Mutations in a nanobody directed at a Haladaptatus VOC family protein

The nanobody covered a patch of strands, loop and helix on its target, a VOC family protein from an unclassified Haladaptatus. This surface mixed aromatic and small nonpolar side chains with several glutamates.

Target sequence: MIERLAFVTVYVEDQDDALDFYTNTLGFVPREDTEVAPGVRWVTVTPWAQTEVAIALEKPHDEFHGPETAARMRAQIGNATPWAYVVHDCRGTIEQLAEGNVTIRQQPAERLFGLEAVIEDLYGNPLVLVEPDEDEAE

Starting nanobody: QVQLVESGGGLVQPGGSLRLSCAASRSLGEFPLVGWYRQAPGKERESVASHIRDGSTIYADSVKGRFTISRDNAKNTVYLQMNSLKPEDTAVYYCTTFDGVGSLLSWGQGTQVTVSS

In silico complex, binder last:
Amino acid sequence: MIERLAFVTVYVEDQDDALDFYTNTLGFVPREDTEVAPGVRWVTVTPWAQTEVAIALEKPHDEFHGPETAARMRAQIGNATPWAYVVHDCRGTIEQLAEGNVTIRQQPAERLFGLEAVIEDLYGNPLVLVEPDEDEAE
Amino acid sequence: QVQLVESGGGLVQPGGSLRLSCAASRSLGEFPLVGWYRQAPGKERESVASHIRDGSTIYADSVKGRFTISRDNAKNTVYLQMNSLKPEDTAVYYCTTFDGVGSLLSWGQGTQVTVSS
């Protein structure tokens, strides 16, 4: 049966632009950047405190993926399923990201679990940021 | 675990041809792709040609039209036919595969191709 999640994929137009945004703007750590076929790179990042699940920044290639599959992948750029990420200080993080011109889709709001905000990456893909309530961490 | 063994390298004059072989210890159809890579002295390793599970092939621009990757399923072997060789093709050639979850397999010793002018 299924044991664990190995990686998730975010489809991107340009892997260098995406790598720069995810690492230098969002604080992810670069992990792999390997040419697996001519002109095709396998590029991954992880959150700084977590290595078990990588985020693959994958560029669709007609020759590698096939034209039909690559077209479906391109249609998902900017329309990815949101994943939730833990942050230590949601309000402070949102202030910092907003100063860096990151689009804030939802300002920090109180939820049952703590604070929640939603940002967009460079393509408009949503990322959910969650600061757990310290009273509920126990 | 898979073992891949390269062979067929050698010394050849410019304009000549060589055929490299990559023999696998397991079925190559189990992997999303198999590829030939090369590393010249002082340079980073580069992907030269790939054969994808669906049968399609991809070539680096520098070798397109001169190199042909092919597979013999009966022998569990992939080949690289190298024609119209140039001095800049001089390198150690490796074959390996991508496991589909983030890694190329460990590199072997490769096979030396030397094109002397």

No binder was made or assayed; all structures and binding effects were computed. Residues were numbered sequentially along each chain, and all mutations were in the binder.

The complex bearing Asp54→Asn/Gly100→Ile was predicted to be tighter than the starting one. Asn54 in CDR2 grazed target Phe64, whereas aspartate had made no stable contact, and Ile100 in CDR3, like glycine, only brushed target Phe7. These light contacts explained little, although binder Leu33 and Tyr37 gained contacts with target Val36 and Glu35, respectively. This mutant became the current lead.

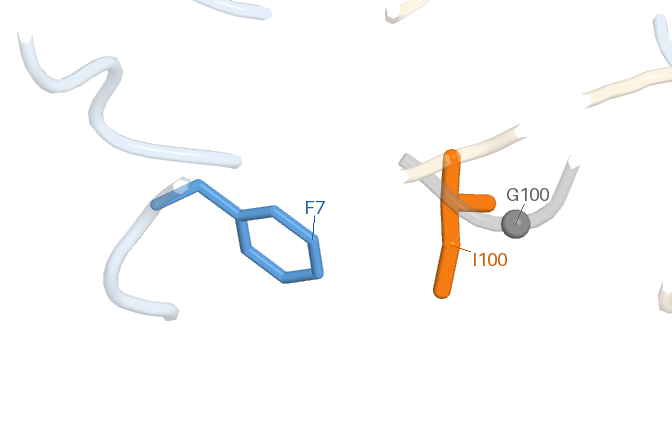
Gly100→Ile near target Phe7, with the old residue gray, the new one orange and the target blue. Throughout, dashed lines are the polar contacts of just the one model drawn; the text follows the consensus of the predictions, so the two can differ.

Ser50→Leu/Phe98→Val was flagged for a large predicted affinity loss and dropped. Ser50 in CDR2 had rested on target Ala37 and hydrogen-bonded to the backbone of target Val36, a residue also contacted by Phe98 in CDR3. The mutant could not be placed reliably, so crowding at 50 and lost packing at 98 remained conjectures.

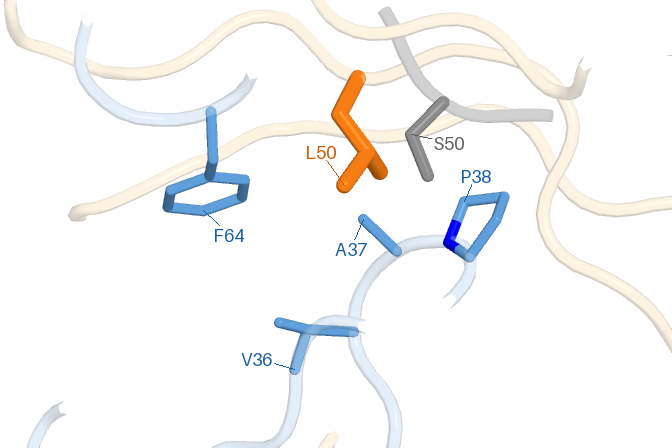
Ser50→Leu with target Val36, Ala37, Pro38 and Phe64.

Checked in silico, Ile52→Tyr/Leu104→Lys looked like a downgrade and was not kept. Ile52 in CDR2 had packed against target Phe64, which tyrosine only skimmed, suggesting that the larger ring fitted poorly. Neither leucine nor lysine at CDR3 position 104 engaged the target consistently.

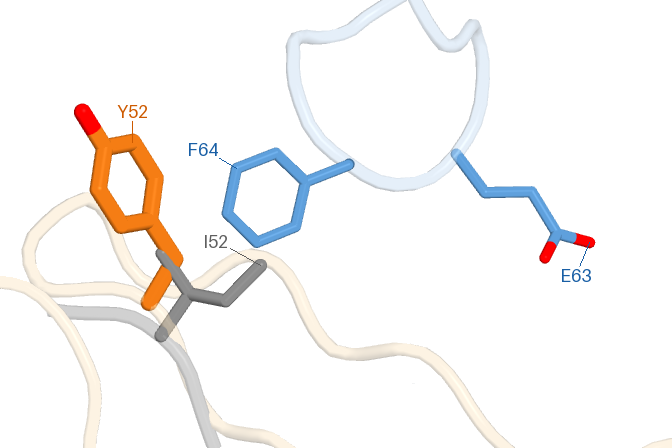
Ile52→Tyr beside target Glu63 and Phe64.

According to the model, Ile58→Thr/Leu104→Lys likely diminished binding, and the current lead stood. Ile58 in CDR2 had spanned target Pro38, Glu63 and Phe64, but the smaller, more polar threonine reached only Pro38. Lost nonpolar contact was a plausible cause, although Lys104, again without a stable partner, could have contributed.

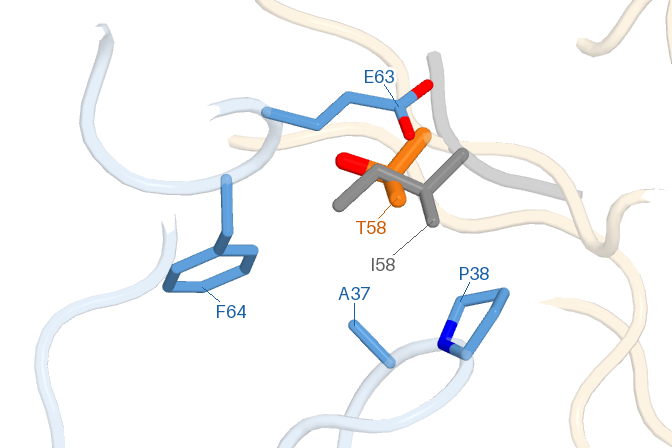
Ile58→Thr with target Ala37, Pro38, Glu63 and Phe64.

The Leu33→Ser/Ser56→Asp mutant was expected to be far less able to bind and was discarded. Leu33 in CDR1 had bridged target Val36 and Phe64, whereas serine scarcely reached Val36. In CDR2, Asp56 lost serine's faint contact with target Glu63, perhaps through charge repulsion.

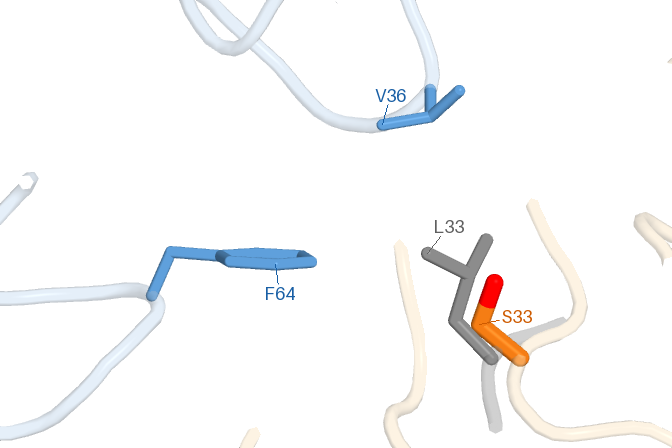
Leu33→Ser beside target Val36 and Phe64.

The complex bearing Ser50→Asn/Ile52→Leu was predicted to be much looser, so the current lead remained. Asn50 preserved the contacts with target Val36 and Ala37, and Leu52 still met target Phe64. Binder Tyr37 stopped packing against target Glu35, but the contacts did not explain so large a decline.

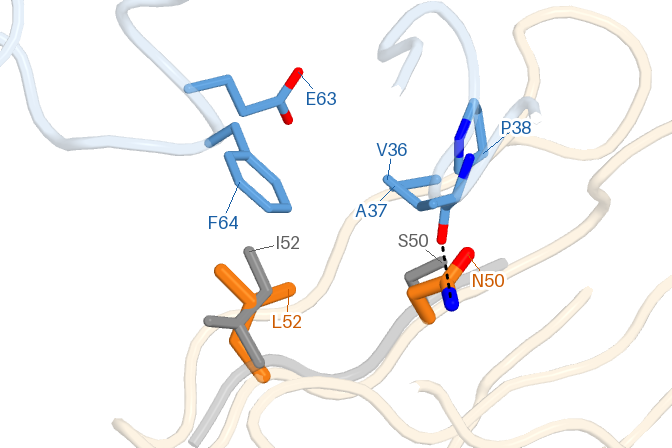
Ser50→Asn/Ile52→Leu with target Val36, Ala37 and Phe64.

Pro32→Glu/Phe98→Trp was flagged for a predicted affinity gain. Phe98 had packed only against target Val36, while the broader tryptophan also reached target Trp42, as binder Ile100 and Ser103 now did. CDR1 position 32 had no stable contact before or after, so added aromatic packing was a plausible but unisolated cause. Both mutations entered the current lead.

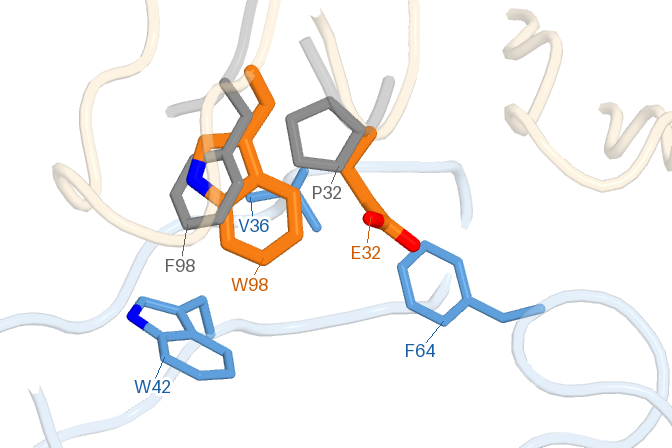
Pro32→Glu/Phe98→Trp with target Val36, Trp42 and Phe64.

In silico, Trp98→Phe/Ile100→Lys looked neutral and was not adopted. Phenylalanine here retained both target Val36 and Trp42. Lys100 lay against target Phe7 and Trp42 as isoleucine had, presumably through its hydrocarbon stem, and added a salt bridge to target Glu58. The mutations may have been individually neutral or offset each other.

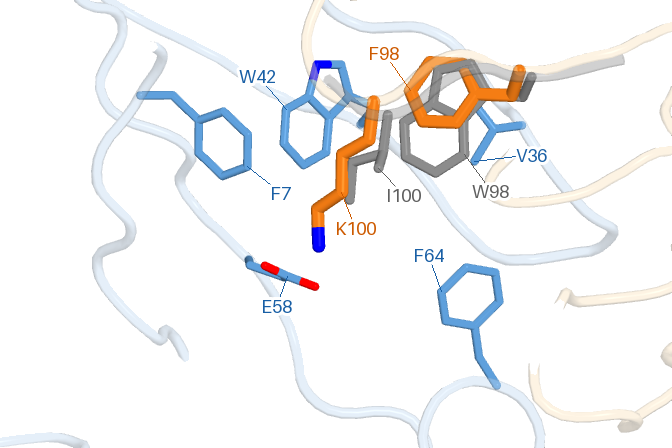
Trp98→Phe/Ile100→Lys with target Phe7, Val36, Trp42 and Glu58.

The model indicated that Ile100→Pro/Ser103→Leu likely had no effect on binding, leaving the current lead unchanged. Proline's nonpolar ring maintained the packing against target Phe7 and Trp42. In CDR3, Leu103 exchanged serine's hydrogen bonds to target Glu32 and Trp42 for a glancing contact with that glutamate, suggesting that those bonds were dispensable here.

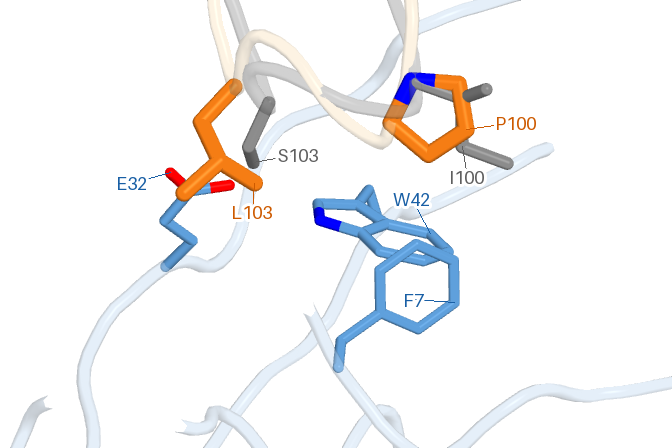
Ile100→Pro/Ser103→Leu with target Phe7, Glu32 and Trp42.

The Asn54→Trp/Trp98→Ser mutant was expected to bind less well and was set aside. Trp54 leaned on target His65, replacing asparagine's hydrogen bond to the target Phe64 backbone. Ser98 gave up the packing against target Val36 and Trp42, probably being too small and polar to cover them. Either change could have been responsible.

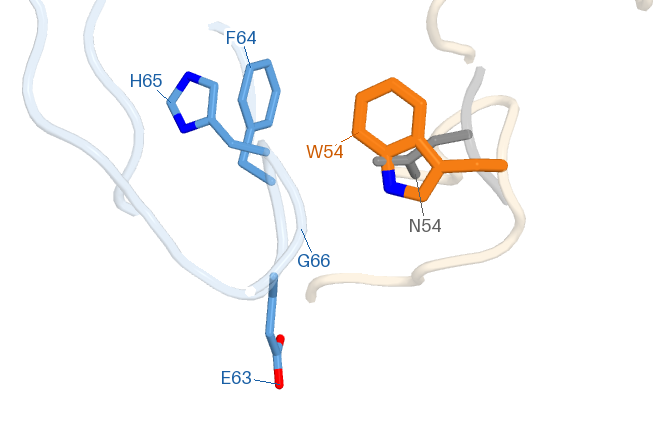
Asn54→Trp near target Glu63, Phe64, His65 and Gly66.

The complex bearing Ile58→Tyr/Tyr59→Phe was modelled as much looser than that of the current lead, which was retained. Tyr58 kept isoleucine's partners and added target Val40, while either ring at CDR2 position 59 only grazed target Pro38. The contacts offered no explanation, although tyrosine's bulk at 58 may have strained the fit.

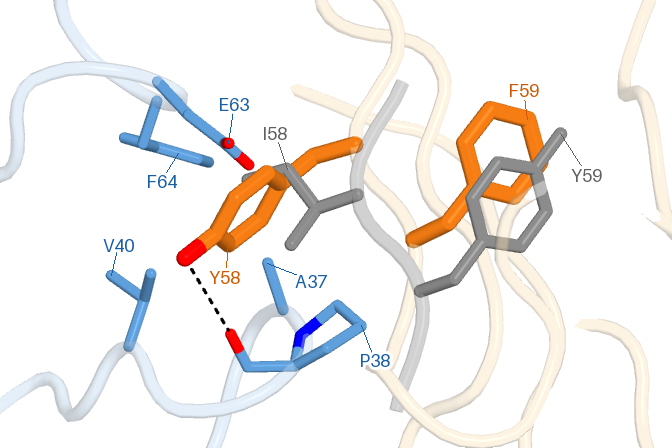
Ile58→Tyr/Tyr59→Phe with target Pro38, Val40, Glu63 and Phe64.

Ser50→Phe/Asn54→His was flagged for a steep loss of computed affinity and rejected. His54 preserved the hydrogen bond to the target Phe64 backbone. Phe50 extended beyond target Ala37 to Pro38, while binder framework residue Ser47 lost its packing against target Glu35, hinting that the ring displaced its surroundings.

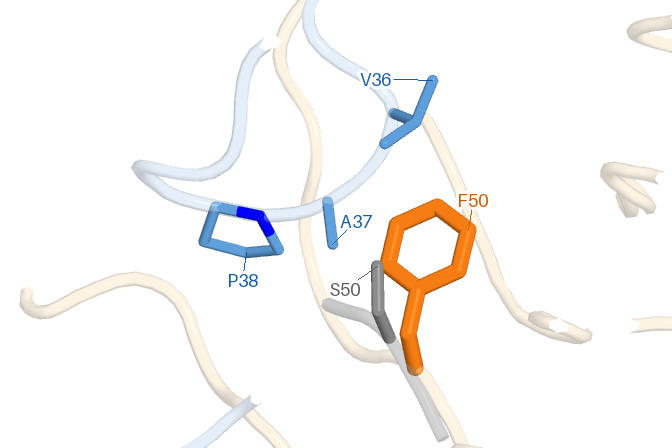
Ser50→Phe beside target Val36, Ala37 and Pro38.

Checked computationally, Ile52→Val/Ile100→Tyr looked like an upgrade. The smaller Val52 still met target Phe64, and Tyr100 added Phe64 to isoleucine's target partners, Phe7 and Trp42. A ring plausibly suited this aromatic cluster, though neither mutation was examined alone. Binder Glu32, Leu33 and Leu105 also gained packing against target Phe64, Ala37 and Thr34, respectively. The mutant became the current lead.

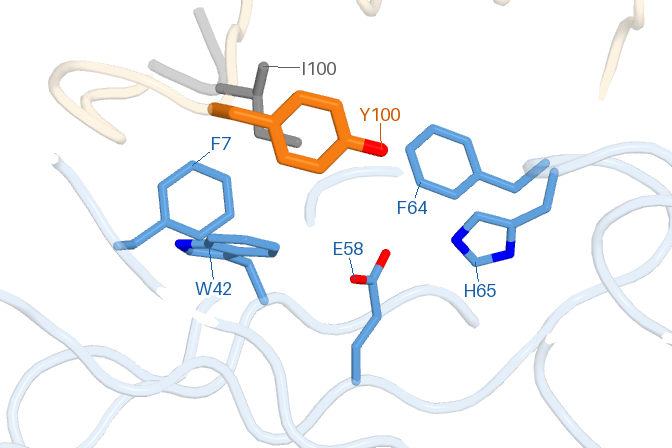
Ile100→Tyr with target Phe7, Trp42, Glu58, Phe64 and His65.

By the model's account, Ser50→Leu/Val52→Tyr likely diminished binding severely, and it was abandoned. Ser50 and Val52 had sat against target Ala37 and Phe64, respectively. Enlarging both left no trustworthy binding geometry, consistent with crowding but not proof of it.

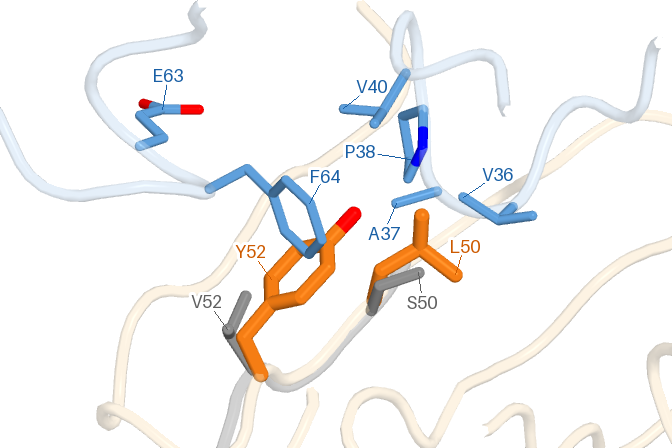
Ser50→Leu/Val52→Tyr laid onto the earlier design's pose, near target Ala37, Pro38 and Phe64.

The Asn54→Asp/Trp98→Phe mutant was expected to be much less able to bind and was not pursued. Phe98 still contacted target Val36 and Trp42, but Asp54 lost the hydrogen bond to the target Phe64 backbone, and binder Ser56 lost its bond to the target Glu63 backbone. Because Phe98 had been tolerated alongside Lys100, the negative charge near target Glu63 seemed the likelier cause.

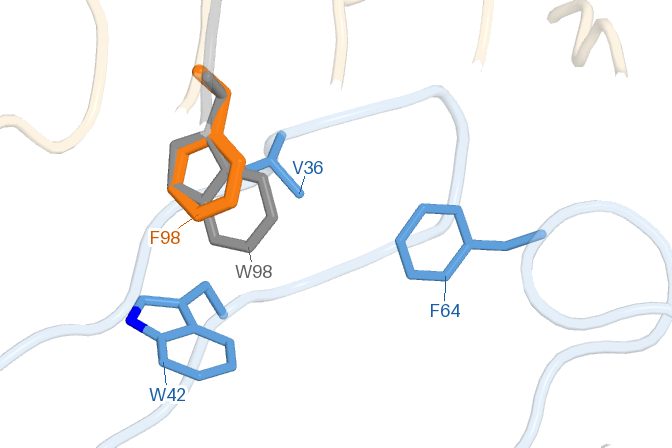
Trp98→Phe with target Val36, Trp42 and Phe64.

The complex bearing Ser50→Ala/Tyr59→Phe was predicted to be about as tight as that of the current lead, which stayed in place. Alanine rested on target Ala37 as serine had, and position 59 still just brushed target Pro38. Small size thus seemed more important than the hydroxyl at 50, and the earlier Ile58→Tyr/Tyr59→Phe loss probably arose at 58.

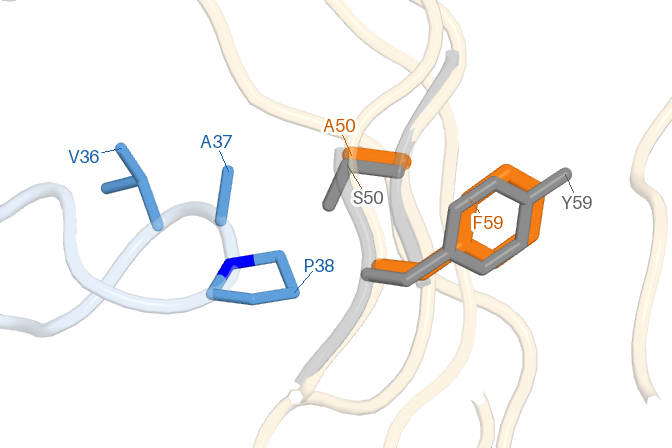
Ser50→Ala/Tyr59→Phe beside target Val36, Ala37 and Pro38.

Ser50→Val/Ser103→Tyr was flagged for a predicted affinity loss and was not carried forward. Val50 touched target Pro38 as well as Ala37. Tyr103 packed against target Glu32 instead of hydrogen-bonding to it, and bonded to the target Ala6 backbone. Binder Glu32 and Leu33 lost packing against target Phe64 and Ala37, respectively, perhaps because the larger residues shifted the nanobody.

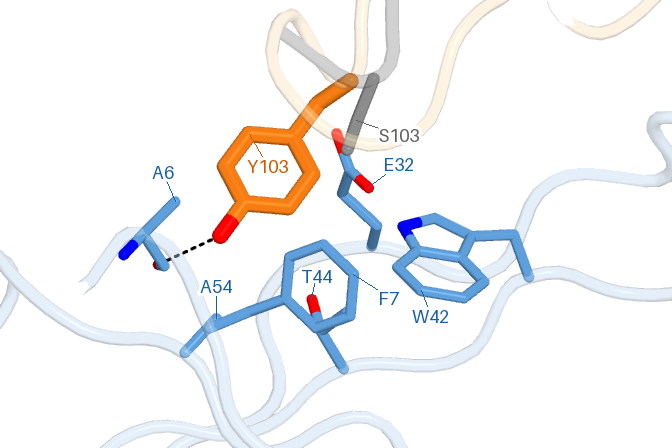
Ser103→Tyr with target Ala6, Phe7, Glu32 and Trp42.

The best design overall carried Pro32→Glu/Ile52→Val/Asp54→Asn/Phe98→Trp/Gly100→Tyr. It was predicted to bind far better than the starting nanobody, with moderate confidence in its modelled interface.

Final nanobody: QVQLVESGGGLVQPGGSLRLSCAASRSLGEFELVGWYRQAPGKERESVASHVRNGSTIYADSVKGRFTISRDNAKNTVYLQMNSLKPEDTAVYYCTTWDYVGSLLSWGQGTQVTVSS

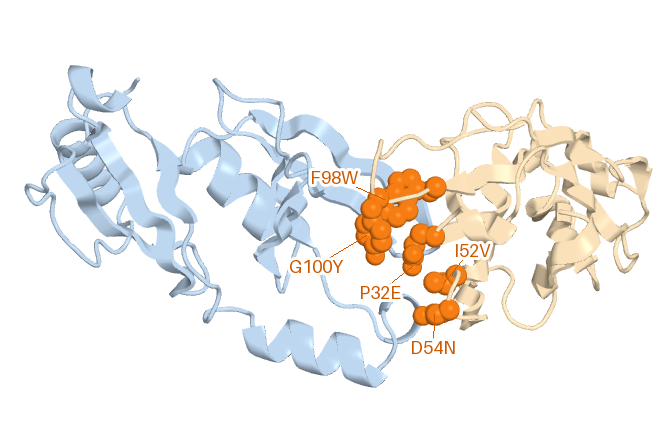
The whole final complex, with the target pale blue, the binder pale orange and side chains differing from the start as orange spheres.

The predictions favored surrounding target Phe64 with aliphatic side chains, supplied by binder Leu33, Val52 and Ile58. They also favored an aromatic residue at binder position 98 against target Val36 and Trp42. Position 100 accepted varied side chains with nonpolar surface against target Phe7 and Trp42, with tyrosine also reaching Phe64. Neutral polar groups on binder Tyr37, Asn54 and Ser56 secured the target backbone, and position 50, facing target Ala37, fared best as serine or alanine.

The changes to avoid were anything larger at binder position 50, tyrosine at 52 or 58, small polar residues at 33, 58 or 98, and aspartate at 54 or 56. Because mutations came in pairs, these preferences remained inferences, and added contacts alone did not ensure better predicted binding.